User: The target is the FeoA-like domain of a bacterial ferrous iron transport protein: MTSLAMVPPDSTAVVAALPRSHGLAKRLIALGLNPGAEVRVLQNRGGGPLIVEVHGARLALGRGQAARVAVELVGSPELGSVVRLPQAEEPGGGG
The starting design is a 64-residue minibinder: SDYLDWDELDDDEKEPVREFRRMIRELWREVIENGSEKAAREMRIYKEGFKNWAKVVRKLLKNQ

Predicted starting complex, target first:
Amino acid sequence: MTSLAMVPPDSTAVVAALPRSHGLAKRLIALGLNPGAEVRVLQNRGGGPLIVEVHGARLALGRGQAARVAVELVGSPELGSVVRLPQAEEPGGGG
Amino acid sequence: SDYLDWDELDDDEKEPVREFRRMIRELWREVIENGSEKAAREMRIYKEGFKNWAKVVRKLLKNQ
């Protein structure tokens, strides 16, 4: 589990939890960020706001708001798939 | 054009607005100073995302 603010571009996450603050949680839900929602990160510069896609719409999201959304990353298949992880100290810089 | 009334925003919405405006200003500087086409594309993407954010917040404020 990580926060939405830490999700790299081109990754998809599922909202796991919202902050306990009732007002902030309500605003995040209005933005489509309810528990169980799929969120694709389109832009994340590591500082400043994110661009995400949720319910088919692109949305700018403040980094502080995104940091308060707990998510689980999608993309680790649980069965039958092999994920090749580089172990070289110098990764091939292909492309 | 869609416009948010600054005085109606809560502190939780004001901070993202400041953050959005800062990002746009920084990208604009990169376009002007460095001729960065990448920054120009990113600026358009962020402006679109901000516009959509503002639509949701405006609707939320009207329903309160």
């Amino acid at each position: 589990m990580t926060s939405l603010a830490m999700v790299p571009p081109d990754s998809t996450a599922v909202v796991a939890a919202l902050p306990r603050s009732h007002g902030l949680a309500k605003r995040l839900i209005a933005l489509g960020l309810n528990p169980g929602a799929e969120v694709r990160v389109l832009q994340n510069r590591g500082g400043g706001p994110l661009i995400v896609e949720v319910h088919g719409a692109r949305l700018a999201l403040g980094r502080g708001q995104a940091a308060r959304v707990a998510v689980e990353l999608v993309g680790s298949p649980e069965l039958g798939s092999v994920v090749r992880l580089p172990q070289a100290e110098e990764p091939g810089g292909g492309g | 054009s869609d416009y948010l009334d600054w005085d109606e925003l809560d502190d939780d919405e004001k901070e993202p607005v400041r953050e959005f405006r800062r990002m746009i200003r920084e990208l604009w500087r990169e376009v002007i100073e460095n001729g960065s086409e990448k920054a120009a594309r990113e600026m358009r993407i962020y402006k679109e995302g901000f516009k959509n954010w503002a639509k949701v917040v405006r609707k939320l404020l009207k329903n309160q």
Where do they meet?

Advisor: Two binder helices and a loop cover a site comprising the target's helical R27, A30, L31, R63 and Q65, strand residues including Q43, I51 and R58 to A60, and loop residues R45, P49 and G62. Every structure and binding outcome here is a computational prediction, not a measurement. Each step starts from the best design so far and is compared with it.

User: What does D10T do?

Advisor: It ranks worse. The binder's loop residue D10 forms a salt bridge with target R27, whereas neutral threonine only grazes it. The lost charge pairing may matter in this setting.

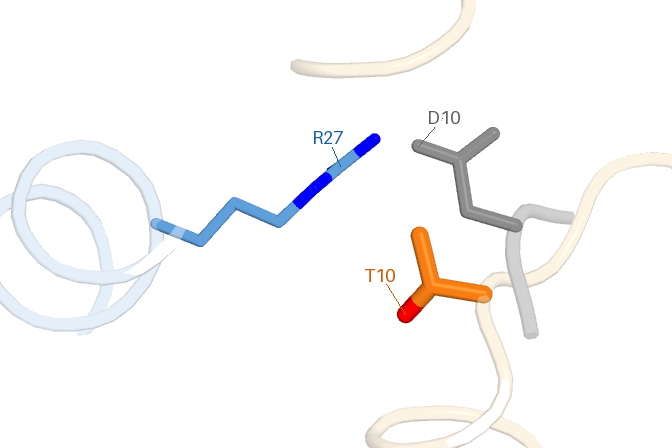
D10T beside target R27, with the old side chain gray, the new one orange and target residues blue. Each close-up shows one of several predicted models, with close polar atoms joined by dashes; the discussion ignores those that don't recur across predictions.

User: And E48D, in the second helix?

Advisor: The calculation disfavors it. Glutamate just reaches target R58, while the shorter aspartate makes no lasting contact. Binder D12 gains interactions with target Q65 and R68, so the contacts do not readily explain the decline.

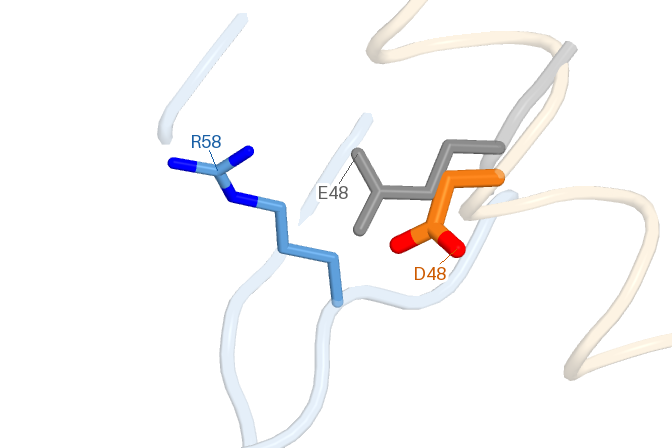
E48D near target R58.

User: What about E19A, in the first helix?

Advisor: It ranks far worse, with no reliable placement of the binder. E19 lies against target P49, G62 and R63 and hydrogen bonds to the R63 backbone. Alanine presumably lacks the reach and polarity for this.

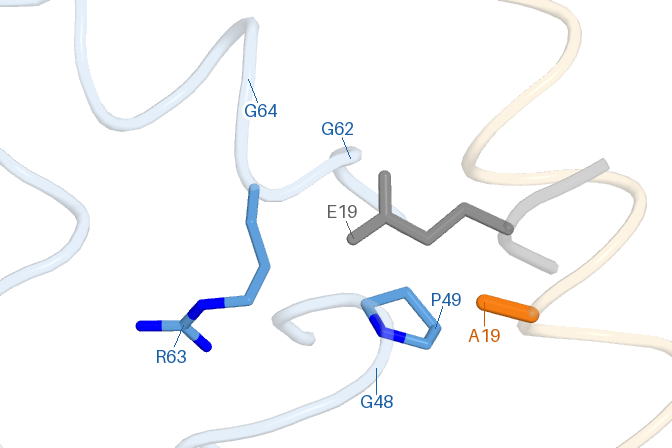
E19A among target G48, P49, G62, R63 and G64.

User: D10E with L27F?

Advisor: Predicted affinity decreases sharply, and the binding geometry becomes uncertain. The pair lengthens the acid facing target R27 and enlarges a first-helix leucine that only brushes target R45. Either could be responsible.

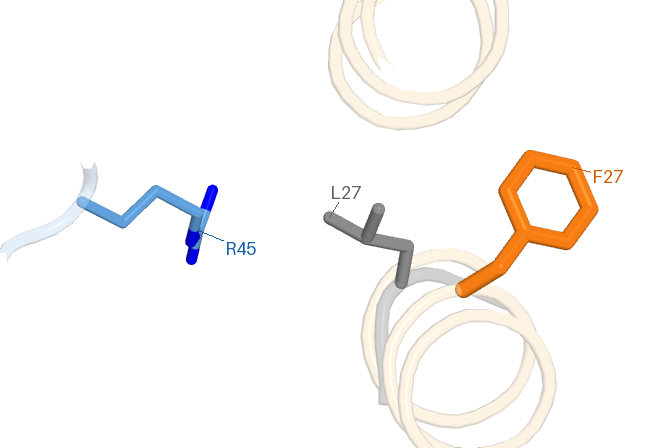
L27F near target R45, with the variant overlaid on the earlier pose.

User: How does E19H fare?

Advisor: It ranks far worse, again without a trustworthy pose. Histidine is polar, but its ring apparently cannot replace the flexible, acidic glutamate beside target P49 and R63.

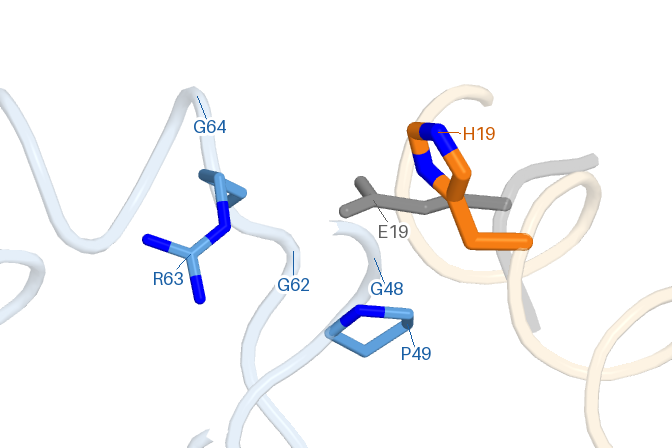
E19H among target G48, P49, G62, R63 and G64.

User: V56I together with L60I?

Advisor: The ranking stays about level. Both second-helix positions remain hydrophobic and keep their target partners, A30 and L31 for 56, and R27 and A30 for 60. The starting design remains the best so far.

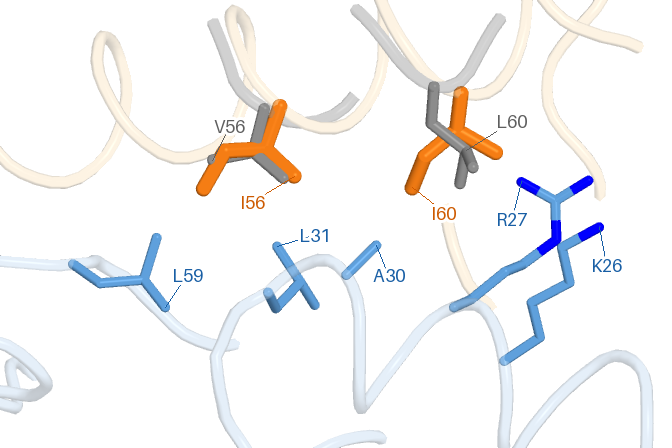
V56I and L60I beside target K26, R27, A30, L31 and L59.

User: E42T with I45V?

Advisor: This pair is expected to hurt badly, and no dependable pose emerges. In the second helix, it removes the acid paired with target R45 and trims the side chain resting on target I51. Both losses are plausible causes.

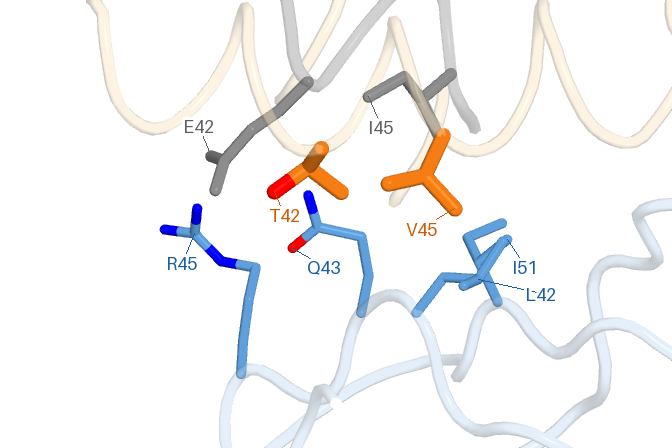
E42T and I45V near target L42, Q43, R45 and I51, overlaid on the earlier pose.

User: What happens with V56N?

Advisor: Predicted affinity increases, and N56 is carried forward. Valine touches target A30 and L31, while asparagine stays against L31 and hydrogen bonds to its backbone. Satisfying that polar backbone may help, even as binder E30 loses its salt bridge to target R45.

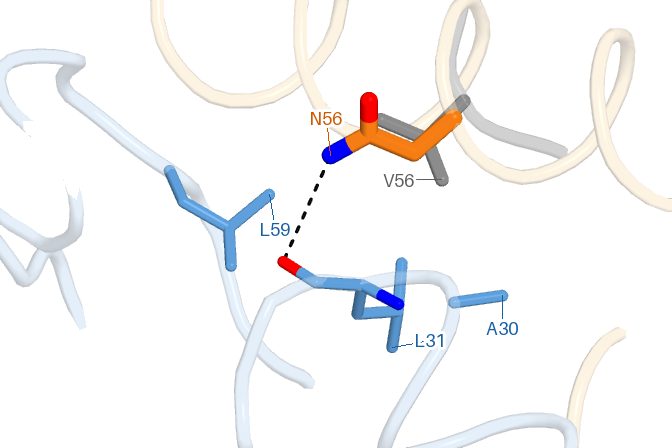
V56N beside target A30, L31 and L59.

User: P16V with I45W?

Advisor: The pair ranks better, and both are kept. In the first helix, valine retains proline's contacts with target G62 and Q65. Tryptophan trades isoleucine's contact with target I51 for L42 and R58. Binder E30 regains its salt bridge, while binder F20 leaves target P49, A60 and L61. Valine may steady the helix and the broad ring may cover more surface, but their contributions cannot be separated.

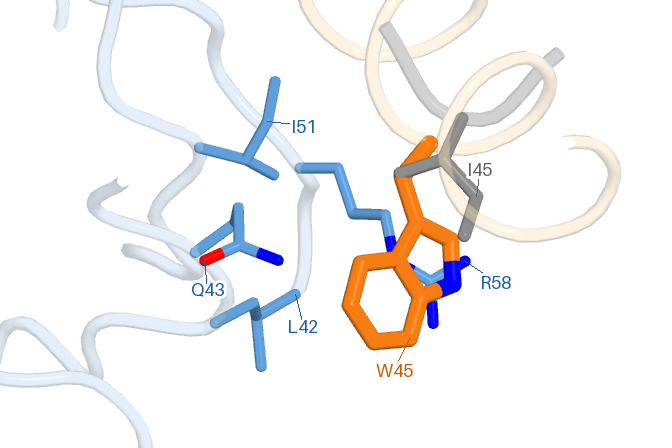
I45W among target L42, Q43, I51 and R58.

User: L60I on its own?

Advisor: It is disfavored by the calculation. Leucine touches target R27 and A30, but isoleucine keeps only A30. The earlier, neutral double mutation retained both contacts, so isoleucine's fit probably depends on its neighbors.

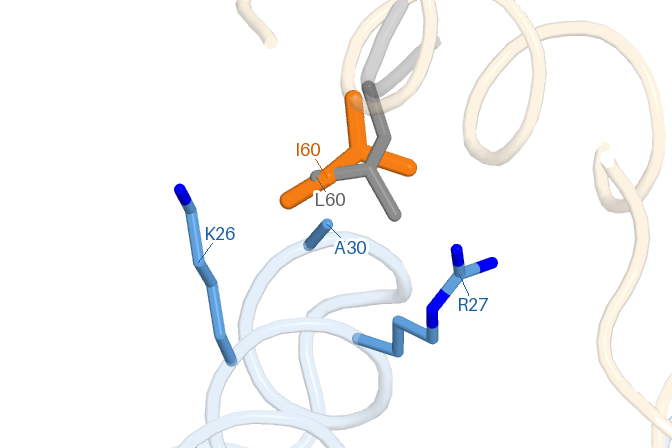
L60I beside target K26, R27 and A30.

User: W45I with E48D?

Advisor: Predicted affinity decreases steeply. Isoleucine touches target I51 and R58 but gives up L42, and aspartate scarcely reaches R58, where glutamate now rests. Thinner coverage of these strands may be the cause, though neither mutation is isolated.

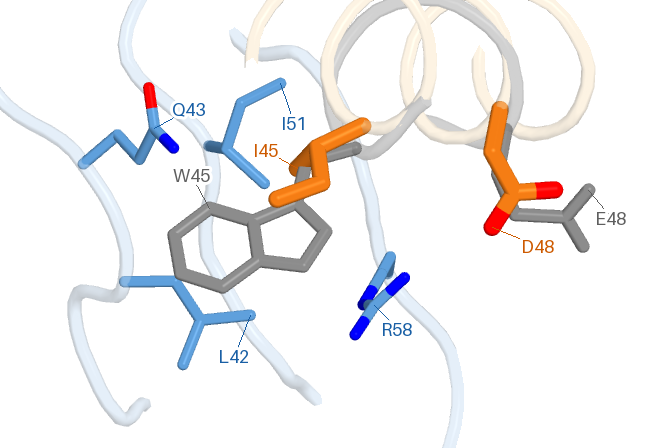
W45I and E48D near target L42, Q43, I51 and R58.

User: M23S, in the first helix?

Advisor: It is expected to hurt. Methionine lies against target R45 and P49, while serine only skims G48 and P49. The long nonpolar chain likely fills space that serine leaves open.

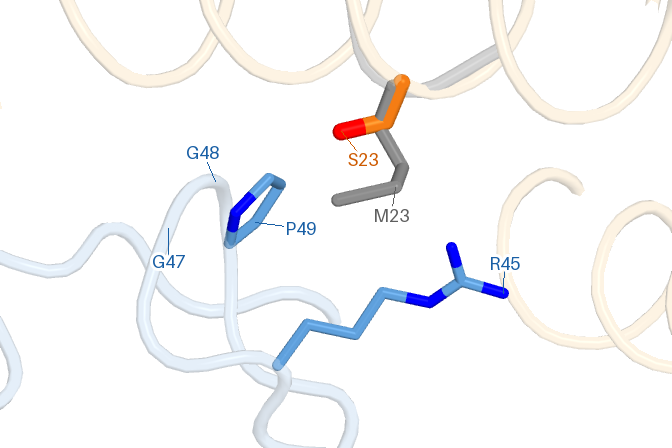
M23S beside target R45, G47, G48 and P49.

User: What does D10T do in the present design?

Advisor: This time it ranks better, and T10 joins V16, W45 and N56. Threonine keeps contact with target R27 but loses the salt bridge, which does not explain the gain. The same mutation can evidently go either way in different backgrounds.

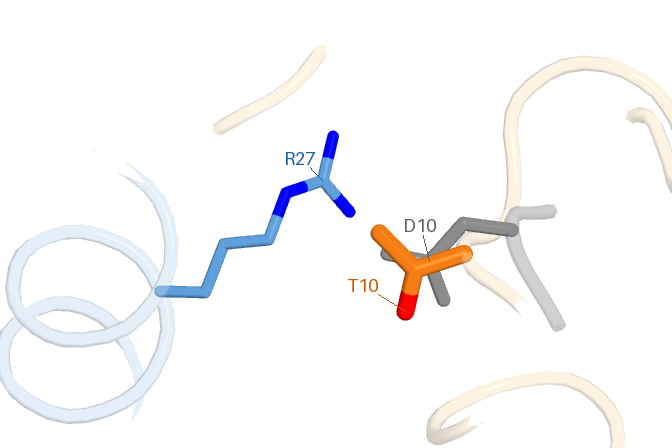
D10T beside target R27.

User: And reverting with N56V?

Advisor: The calculation disfavors it. Valine adds target A30 to the L31 contact, yet asparagine is preferred again. N56 no longer shows its backbone hydrogen bond here, so that bond is an incomplete explanation.

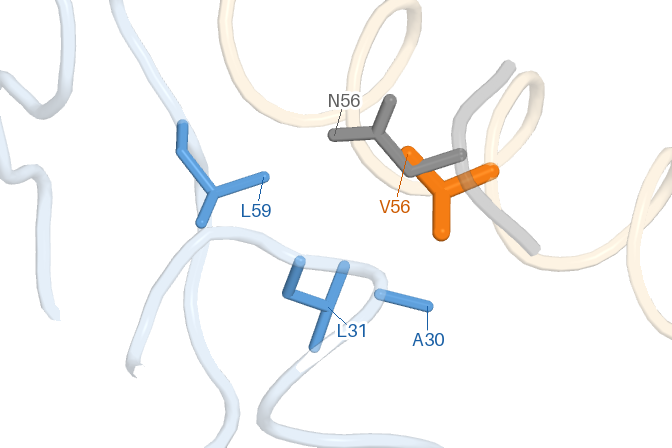
N56V beside target A30, L31 and L59.

User: E19Y?

Advisor: It ranks far worse. Glutamate now touches only target P49, and tyrosine adds G48. Despite some new contacts elsewhere, binder V16 loses target G62 and Q65, and binder M23 loses target R45. The bulky ring may shift the first helix.

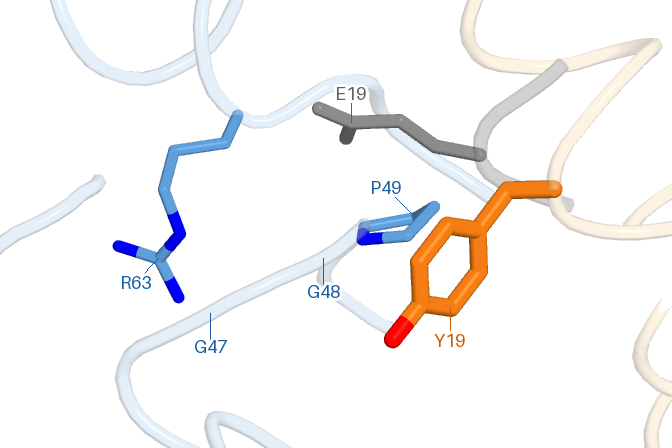
E19Y near target G47, G48, P49 and R63.

User: E37K, in the second helix?

Advisor: Predicted affinity is essentially unchanged, and E37 stays. Neither side chain makes lasting contact with the target, which probably explains why reversing the charge matters so little.

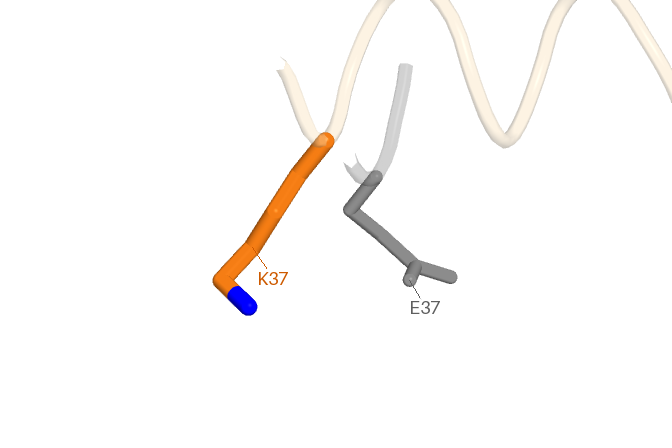
E37K, with no target residue close enough to draw.

User: And E48D in this background?

Advisor: It ranks about the same, so E48 stays. Glutamate lies against target R58 and forms a salt bridge, while aspartate hardly reaches it. That bridge seems to add little here.

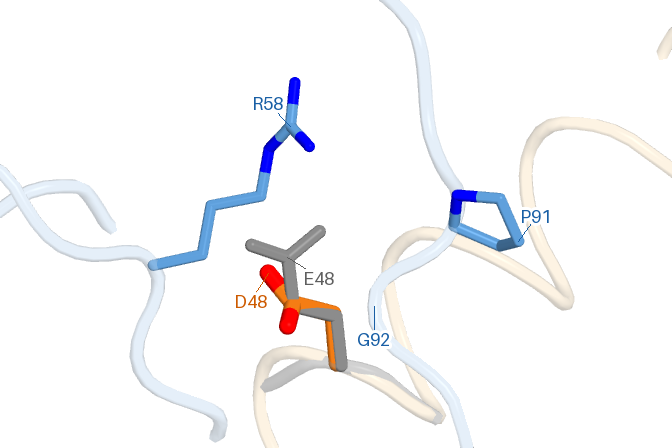
E48D with target R58, P91 and G92, the old binder overlaid on the new pose.

User: Which design is best overall?

Advisor: The one carrying D10T, P16V, I45W and V56N, which ranks far better than the start and has a confidently predicted interface: SDYLDWDELTDDEKEVVREFRRMIRELWREVIENGSEKAAREMRWYKEGFKNWAKNVRKLLKNQ

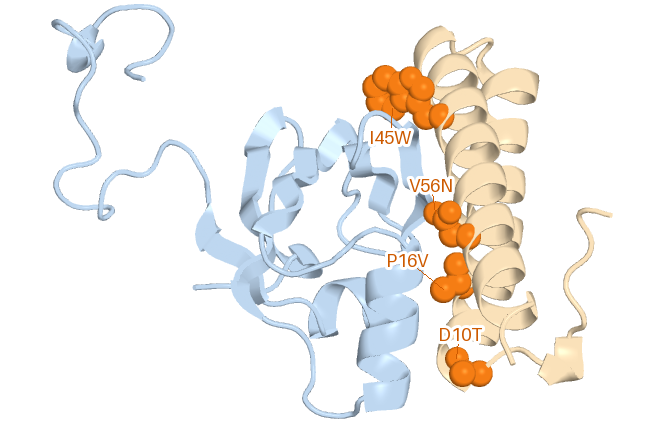
The final complex, with the target pale blue, the binder pale orange and side chains changed from the start as orange spheres.

User: What does this target want from a binder?

Advisor: The predictions favor nonpolar coverage combined with acids facing the target's arginines. On the first helix, they favor glutamate at 19 and a long nonpolar side chain at 23, both against target P49. They also favor V16 together with the large aromatic W45, which spans target L42, I51 and R58. Near the target's helix, they prefer polar N56 beside L31, leucine at 60 against R27 and A30, and, with the other mutations present, threonine at 10.

Binder E13 pairs with target R27, and binder E30 and E42 with target R45. Binder Y46, G49 and N52 hydrogen bond to the target backbone at P49, A60 and R58, and binder W53 covers target L31 and L59. None of these is mutated alone, so their importance is inferred from the modelled structure.

The predictions argue against alanine or the tested rings at binder position 19, serine at 23, and shortening 45 together with 42 or 48. They also caution against judging by salt bridges alone, since the value of those at binder positions 10 and 48 is not assured.